Interviewer: The target here is the Halobacterial output domain-containing protein from Halomarina, possibly just one domain of it. Its sequence: MTETRPSVAVVEAIAREAGVSPLDLPPLYDAIDPDSLDRLLPQDGTAEMTFRYYGYEVTLSDASDVRVTAVECASDTTGRQVAVVD
The binder is an 80-residue minibinder, which starts as: SHRNMKAVAVLDEKNDILIITATVDGKTVTETLMAKGKGKKKYKGVRAKAIDVDDPNMVKVSVYFKNGEFILSMRMPIPQ

Computed backbone of the complex, before any changes:
């Protein structure tokens, strides 16, 4: 029985959305402490966190439900938007 | 009437943790985040708001920079 940690799921979701390797992303700890993220999101999905990482707003309650939306920069909208958010 | 809610976020620089506390009708929930490395500085001087949600057993706390820019939020169960 193998389960993905929330912190890993976030990095993979952002890499997929941005079209880069996870290895090319800045360290997740620059945005949020990965161990704290994994501790605060128990498997039963009762908690939920939203934070910003690599130009995206990320919301999740567990590793299987990671939602990402591109955050607008100062210039015009040129980024992809995730239809799942709002 | 409405739920009486308050939220506070405090950076404990000695222990490198951000302490987020919500009080809802006299019940308190506290969560901590490790605030090390580059992330620690962004939590200095932060403000928090408690936000009502549909579920009476839950509270949402949003944390902002001193200038009002959003940092993070979390939805937490209130202790029974």
């Amino acid at each position: 029985m193998t389960e993905t940690r929330p912190s890993v799921a976030v990095v993979e979701a952002i890499a997929r959305e941005a079209g880069v390797s996870p290895l090319d992303l800045p360290p997740l700890y620059d945005a949020i402490d990965p161990d704290s993220l994994d501790r605060l999101l128990p498997q039963d999905g009762t908690a939920e966190m939203t934070f910003r990482y690599y130009g995206y707003e990320v919301t999740l309650s567990d590793a299987s439900d990671v939602r990402v939306t591109a955050v607008e920069c100062a210039s015009d909208t040129t980024g992809r938007q995730v239809a799942v958010v709002d | 009437s409405h739920r009486n809610m308050k939220a506070v976020a405090v950076l404990d620089e000695k222990n490198d943790i951000l302490i987020i506390t919500a009080t809802v009708d006299g019940k308190t929930v506290t969560e901590t985040l490790m605030a090390k490395g580059k992330g620690k500085k962004k939590y200095k001087g932060v403000r928090a708001k408690a936000i009502d949600v549909d579920d009476p057993n839950m509270v949402k706390v949003s944390v902002y920079f001193k200038n009002g820019e959003f940092i993070l939020s979390m939805r937490m169960p209130i202790p029974q």
How does that starting design sit on the target?

Designer: It lies across a patch built from target helices, strands and the loops between them. Binder strand 7 runs beside a target strand: S73 and R75 pair backbone to backbone with the target's T50 and E48, while L72 packs against F51, M74 against M49, and R75 also against E48. Just before that strand, F70 rests on T50 and R52. Binder strand 4 covers the helical side, where L33 packs on S36 and L40, M34 packs on D33, and the backbones of T32 and M34 hydrogen-bond to R39 and S36. Nearby, E31 packs on L40, and the K42 side chain reaches the backbone of A31. All of this, along with every effect on binding we discuss, is estimated from modelled structures and has yet to be tested by experiment.

Interviewer: The first mutation is F65N. What is F65 doing beforehand?

Designer: It sits in a binder loop and has no steady contact with the target. The predicted effect is strongly positive, so F65N becomes the current lead. N65 doesn't touch the target either. The one new contact is elsewhere, where K42 adds a hydrogen bond to the backbone of D30. That seems small beside so large a gain, so the contacts don't really explain it.

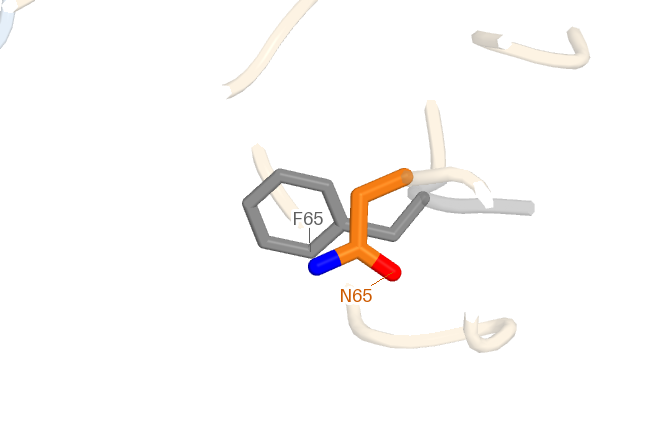
F65N in the binder loop, with the old side chain in gray and the new one in orange; target residues would be blue, but none is close enough to be drawn. Only one of the repeated predictions is pictured each time, with dashes for its possible hydrogen bonds; the text counts only contacts that most of the models share.

Interviewer: The next step is S73L, in the middle of strand 7. What is at stake there?

Designer: S73 pairs with the target's T50 through its backbone, so its side chain isn't what makes that bond. The predicted effect is neutral, and the current lead stays as it is. L73 keeps the backbone pairing and also packs on T50. Around it, F70 picks up F51 while L72 lets go of it. My inference is that the added greasy contact is offset by that reshuffling.

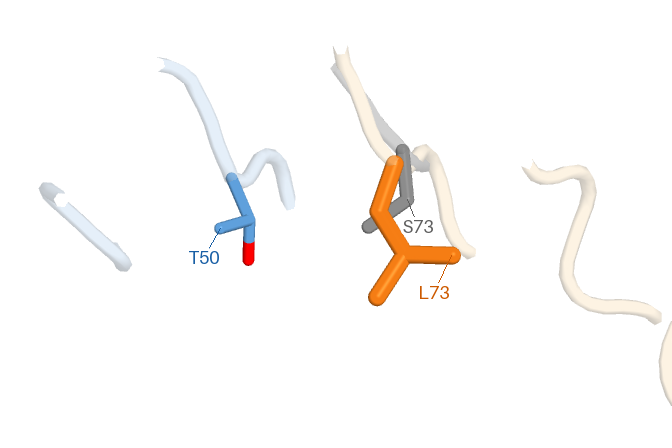
S73L beside the target's T50, with the old binder laid onto the new pose.

Interviewer: Now L72F, one residue earlier. What does L72 touch?

Designer: It packs on the target's F51, a nonpolar side chain meeting an aromatic one. Swapping in the larger ring leaves the modelled interface about as good as before, so L72 stays. F72 does spread further, over I32, M49 and F51, and L33 gains I32 as well. More contacts don't bring a better prediction here, perhaps because leucine already serves this greasy spot well enough.

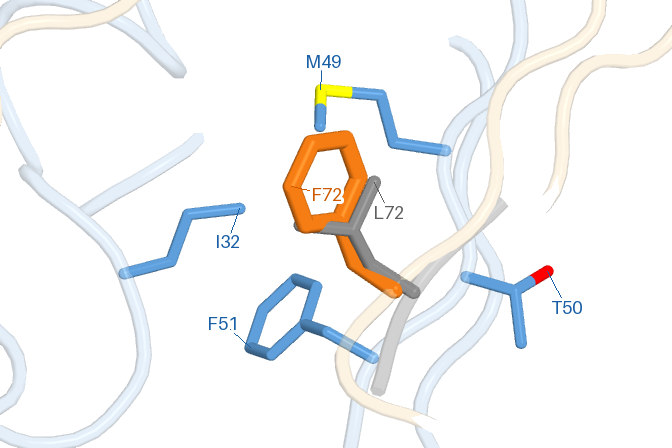
L72F among the target's I32, M49, T50 and F51.

Interviewer: M58T moves to strand 6. Is M58 part of the interface?

Designer: Only at its fringe, with a faint touch on the target's T46. No real change is predicted, and the current lead carries on unaltered. T58 is shorter and loses even that touch. Since so little was there to lose, the flat result is unsurprising.

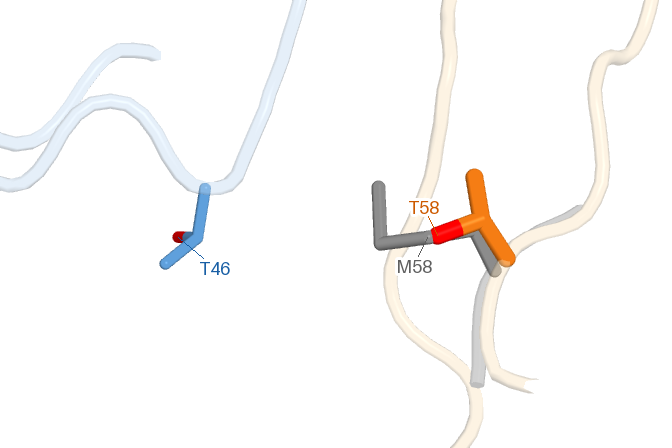
M58T near the target's T46.

Interviewer: P77T is near the end of strand 7. What does the proline contribute?

Designer: Like M58, it only grazes T46 on the target. The predicted effect is again close to nil, so P77 is kept. T77 grazes the same residue to much the same degree, and nothing else in the contacts shifts.

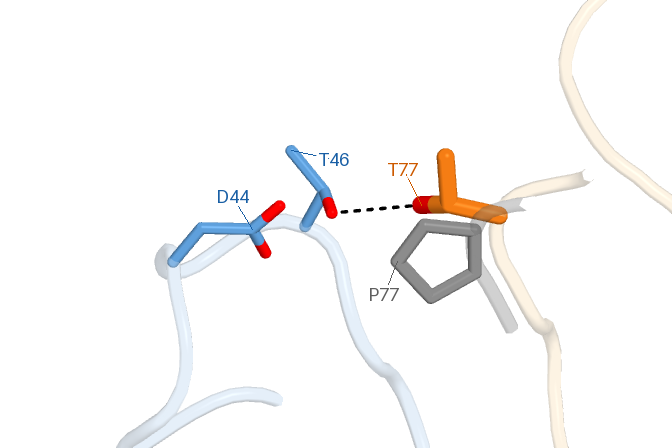
P77T near the target's D44 and T46.

Interviewer: The next step pairs two mutations, T32I in strand 4 and Y43M in helix 1. What do the old residues do?

Designer: T32 hydrogen-bonds to the target's R39 through its backbone, and Y43 lightly touches A31. Together the mutations have a negative predicted effect, and neither is carried forward. I32 keeps the backbone bond, as a change of side chain allows, while M43 loses the light touch on A31. That is a thin explanation for the drop, and the pair can't be split into separate contributions.

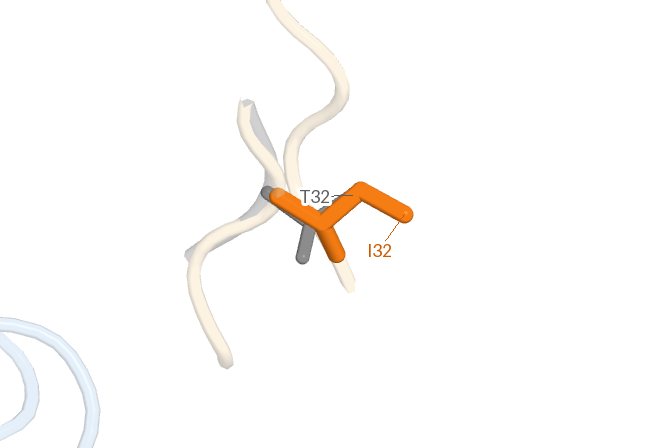
T32I in strand 4, with the old binder laid onto the new pose and no target residue close enough to be drawn.

Interviewer: G39L puts a side chain where there was none. What surrounds G39?

Designer: It is in helix 1 of the binder, just brushing the target's Y29 and D30. With leucine there, the modelled interface improves, and G39L joins F65N in the current lead. L39 packs on Y29, A31, I32 and D33. Next to it, K38 forms a salt bridge with D30, though K42 gives up its bond to the backbone of D30. The likely reason is that a nonpolar side chain fills space that glycine leaves empty.

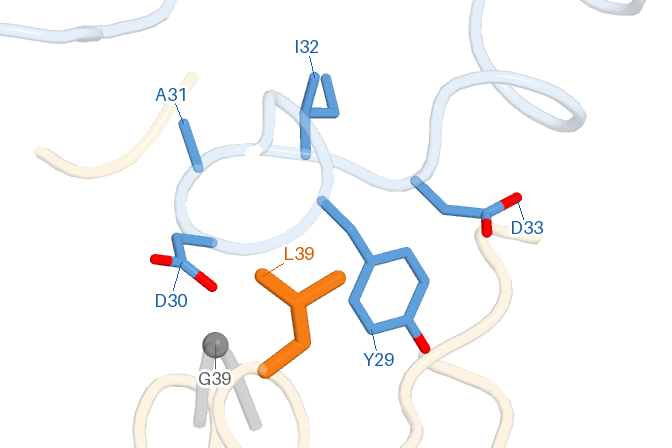
G39L facing the target's Y29, D30, A31, I32 and D33.

Interviewer: L72F comes up again, now with L39 in place. Does L72 still have the same job?

Designer: Yes, it still packs on the target's F51. The change in background makes no difference to the verdict: the prediction barely moves, and leucine stays. F72 holds F51 but doesn't spread as it did before. L33 gains I32 and L39 loses A31, a trade that may well cancel out.

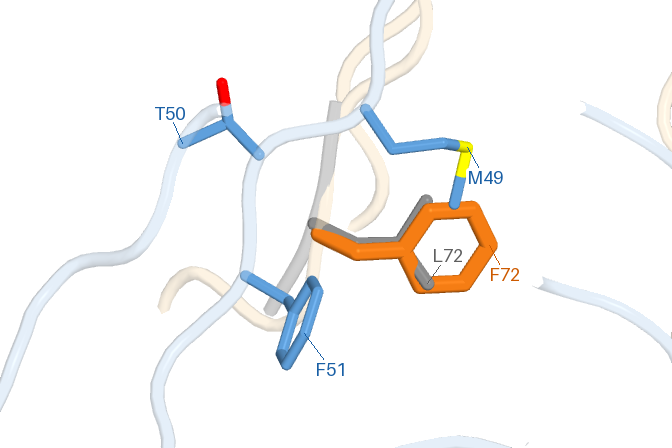
L72F, in the background containing L39, near the target's M49, T50 and F51.

Interviewer: K36G strips a long, charged side chain from a loop. What does K36 hold on to?

Designer: The target's Y29, through a hydrogen bond from the K36 backbone. Losing the side chain leaves the predicted effect neutral, so K36 remains. G36 has no steady contact at all, which means even the backbone bond is gone. Apparently that bond adds little to the prediction.

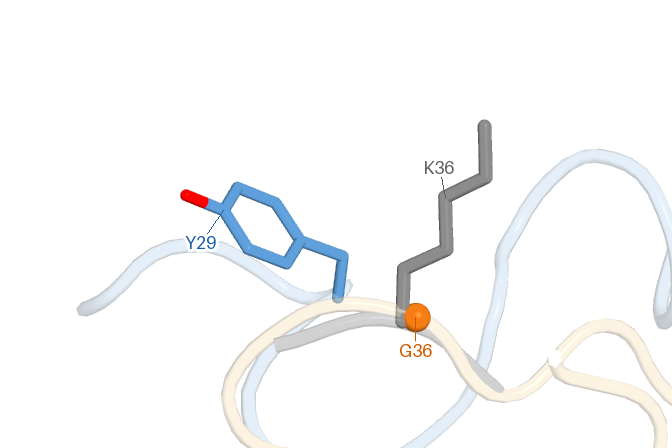
K36G near the target's Y29.

Interviewer: The next step combines L39Y with S73N. What do those positions contribute in the current lead?

Designer: L39 packs on the target's Y29, A31, I32 and D33, and S73 pairs with T50 through its backbone. With both mutations the modelled interface deteriorates sharply, and the current lead is unchanged. Y39 does gain hydrogen bonds to the backbones of Y29, I32 and D33, but it no longer packs on A31. N73 keeps its pairing. Elsewhere L33 loses S36, and F70 takes up F51 as L72 drops it. The bulkier, more polar tyrosine may fit the pocket less well than leucine, but S73N could share the blame.

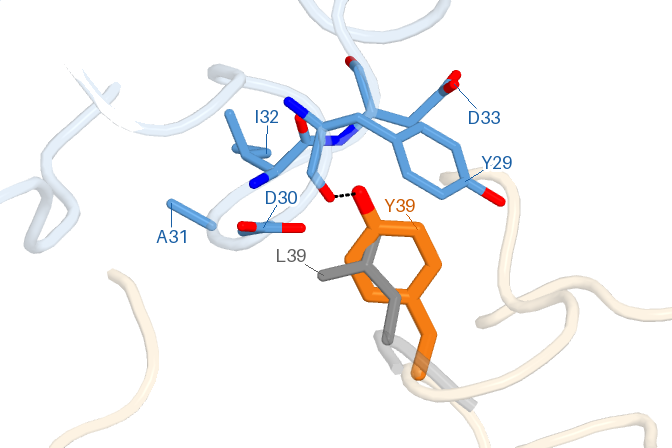
L39Y facing the target's Y29, D30, A31, I32 and D33.

Interviewer: M34N replaces a greasy side chain with a polar one. What is M34 next to?

Designer: It packs on the target's D33, and its backbone hydrogen-bonds to S36. The modelled interface neither gains nor loses noticeably, and M34 is retained. N34 keeps both contacts and adds a side-chain hydrogen bond to D33. A polar group beside an acidic residue is sensible chemistry, yet the prediction gives it no extra credit.

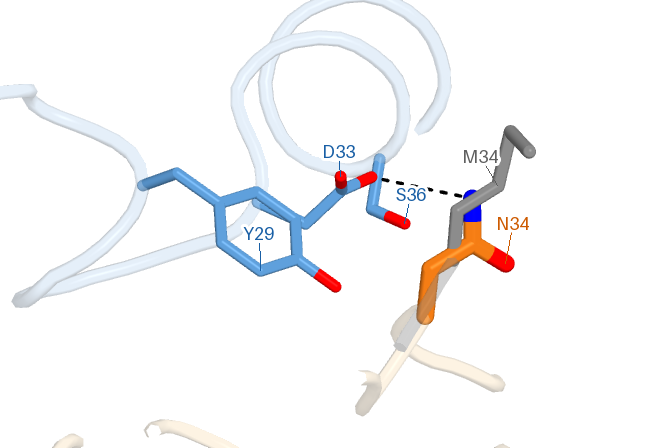
M34N near the target's Y29, D33 and S36.

Interviewer: Now L39F, on its own this time. That keeps the position nonpolar, doesn't it?

Designer: It does, and the starting point is the same L39 packing on Y29, A31, I32 and D33. Even so, the predicted effect is negative, and leucine holds its place. F39 touches all four of those target residues, K38 now packs on Y29, and P77 packs on T46, while L72 loses F51. So the list of contacts alone doesn't account for the drop. One inference is that a rigid, bulky ring suits this spot less well than leucine does.

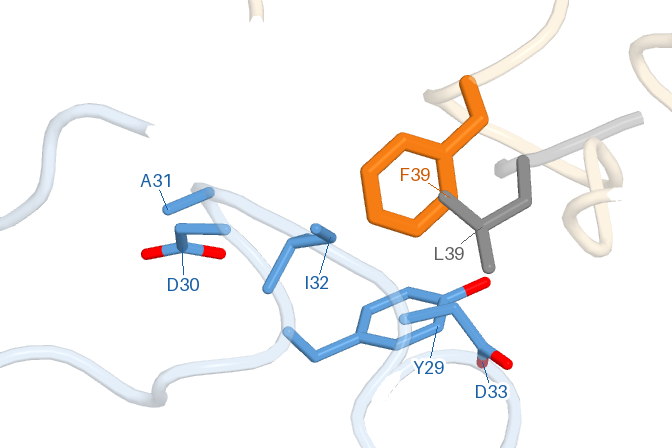
L39F facing the target's Y29, D30, A31, I32 and D33.

Interviewer: The next pair is L39N with F70E, both swapping a nonpolar side chain for a polar or charged one. What do they replace?

Designer: They replace L39's packing on Y29, A31, I32 and D33, and F70's packing on T50 and R52. The modelled interface deteriorates, so both old residues stay. N39 is left with a hydrogen bond to the backbone of Y29, E70 only skims R52, and L72 loses F51. The likely cause is lost nonpolar packing, though the two mutations can't be told apart.

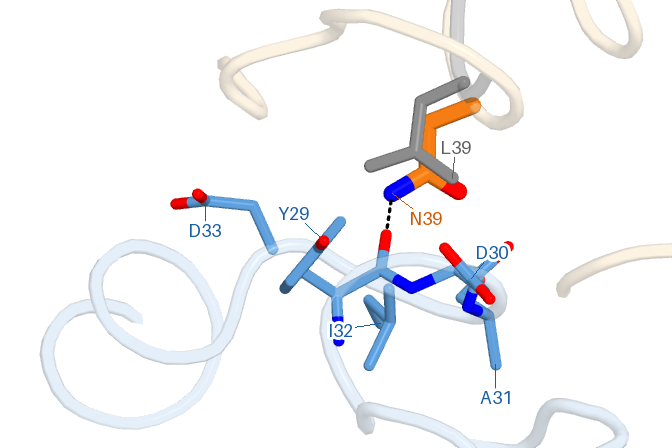
L39N facing the target's Y29, D30, A31, I32 and D33.

Interviewer: E31P and I78L come together, both in loops. What are the old residues doing?

Designer: E31 packs on the target's L40, and I78 has no steady contact. As a pair they have a positive predicted effect, and both enter the current lead. P31 now only brushes L40, and L78 still touches nothing. The gains are elsewhere: the T32 side chain hydrogen-bonds to R39, L33 adds I32, and P77 packs on T46, while R75 stops packing on E48 but keeps its backbone bond. Those gains may explain the improvement, but which mutation brings them about is unresolved.

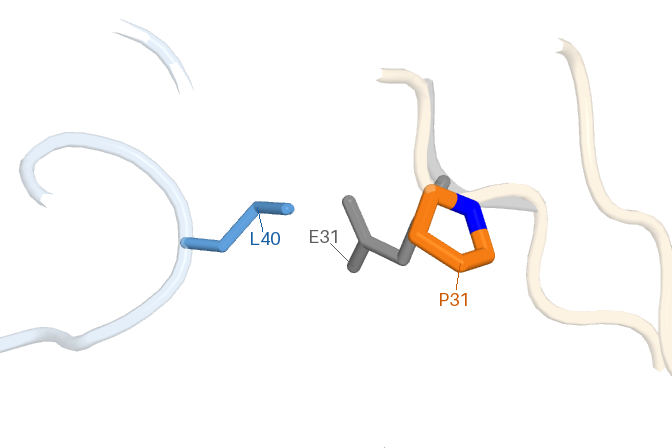
E31P near the target's L40.

Interviewer: I71P and L72A are neighbors in strand 7. What do they start with?

Designer: I71 makes only marginal contact with T50, F51 and R52, while L72 packs on F51. The predicted effect of the pair is strongly negative, and neither is kept. P71 grazes A31, F51 and R52, A72 barely reaches T50 and F51, and L33 loses S36. Alanine is probably too small to cover F51, and proline often disturbs a strand, but nothing here separates the two.

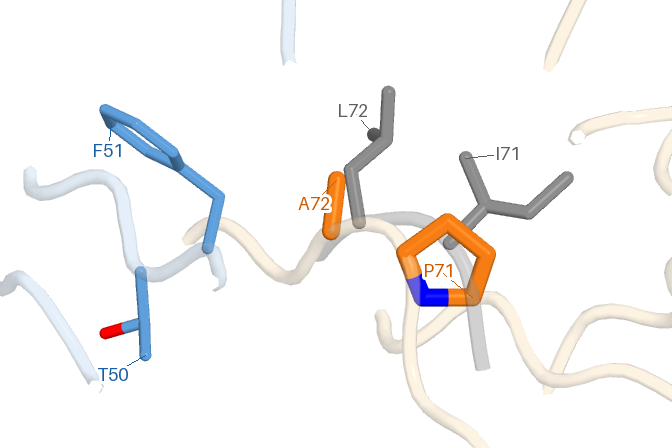
I71P and L72A near the target's T50 and F51.

Interviewer: Then L33E with F70Y. What is L33 covering by now?

Designer: It packs on the target's I32, S36 and L40, and F70 packs on T50 and R52. With both replaced, the modelled interface becomes much worse, and the current lead stands. E33 still packs on I32 and L40 but loses S36. Y70 keeps R52 and exchanges its packing on T50 for a hydrogen bond to that residue's backbone. A negative charge against I32 and L40 is a plausible culprit, although F70Y can't be cleared.

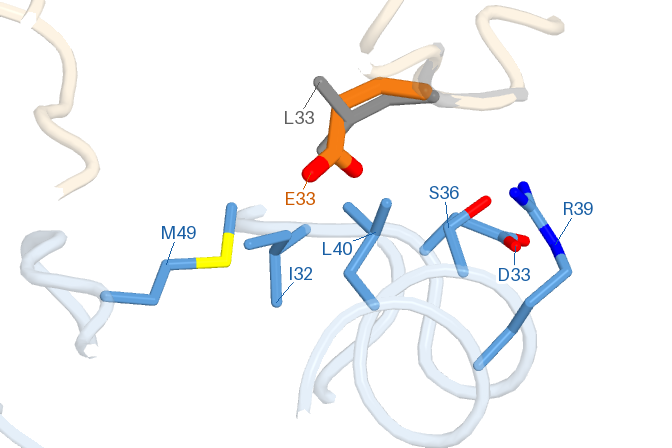
L33E near the target's I32, D33, S36, R39, L40 and M49.

Interviewer: And M74I, back in strand 7?

Designer: M74 packs on the target's M49. The prediction stays essentially level, so methionine remains. I74 packs on M49 just as M74 does, one nonpolar side chain standing in for another. The T32 side chain loses its hydrogen bond to R39, with no visible penalty.

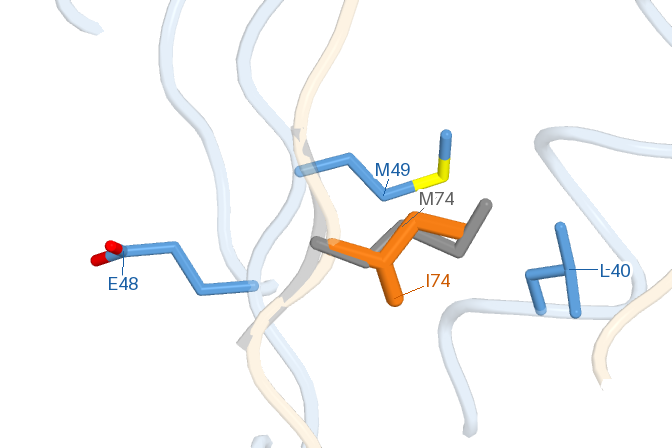
M74I near the target's L40, E48 and M49.

Interviewer: That completes the series. Which design is the overall best?

Designer: The one carrying F65N, G39L, E31P and I78L, which is predicted to be far better than the start, with a confidently modelled interface. Its sequence: SHRNMKAVAVLDEKNDILIITATVDGKTVTPTLMAKGKLKKKYKGVRAKAIDVDDPNMVKVSVYNKNGEFILSMRMPLPQ

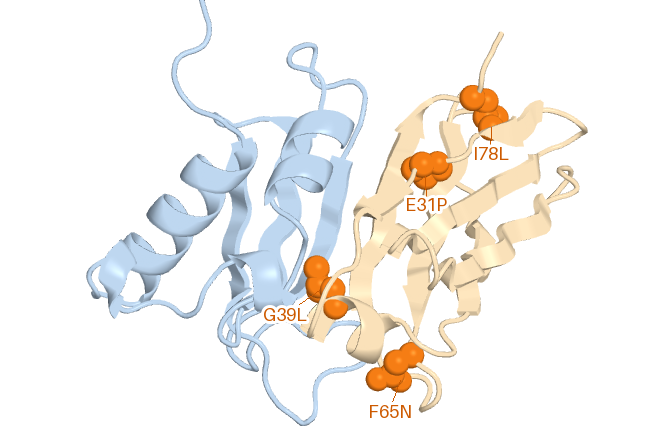
The whole final complex, with the target in pale blue, the binder in pale orange, and the side chains that differ from the start shown as orange spheres.

Interviewer: So what does this target want from a binder?

Designer: The predictions favor a nonpolar core flanked by backbone pairing. Position 39 gives the clearest lesson. Leucine, against Y29, A31, I32 and D33, beats glycine and also phenylalanine, each tested alone; tyrosine and asparagine fare worse too, but in company with other mutations. Position 72 wants a sizeable nonpolar side chain for F51, and leucine and phenylalanine serve equally. Alanine there looks risky, though it was only tried beside I71P.

L33, over I32, S36 and L40, and F70, over T50 and R52, are best left nonpolar. The evidence is shared, since every change to them came with another mutation. At 74, methionine and isoleucine are interchangeable against M49.

Strand 7 should keep its backbone pairing with T50 and E48. The side chain at 73 matters less, as leucine does no harm there. K38 and K42 offer a salt bridge to D30 and a hydrogen bond to the backbone of A31, which suit the target well on paper, but neither lysine was varied.

Positions 34, 36, 58 and 77 tolerate the changes tried. What the predictions disfavor is bulk or polarity at 39, and probably charge in the nonpolar core. Extra contacts alone are no guarantee, and F65N is a reminder that a large predicted gain can come from a residue that never touches the target.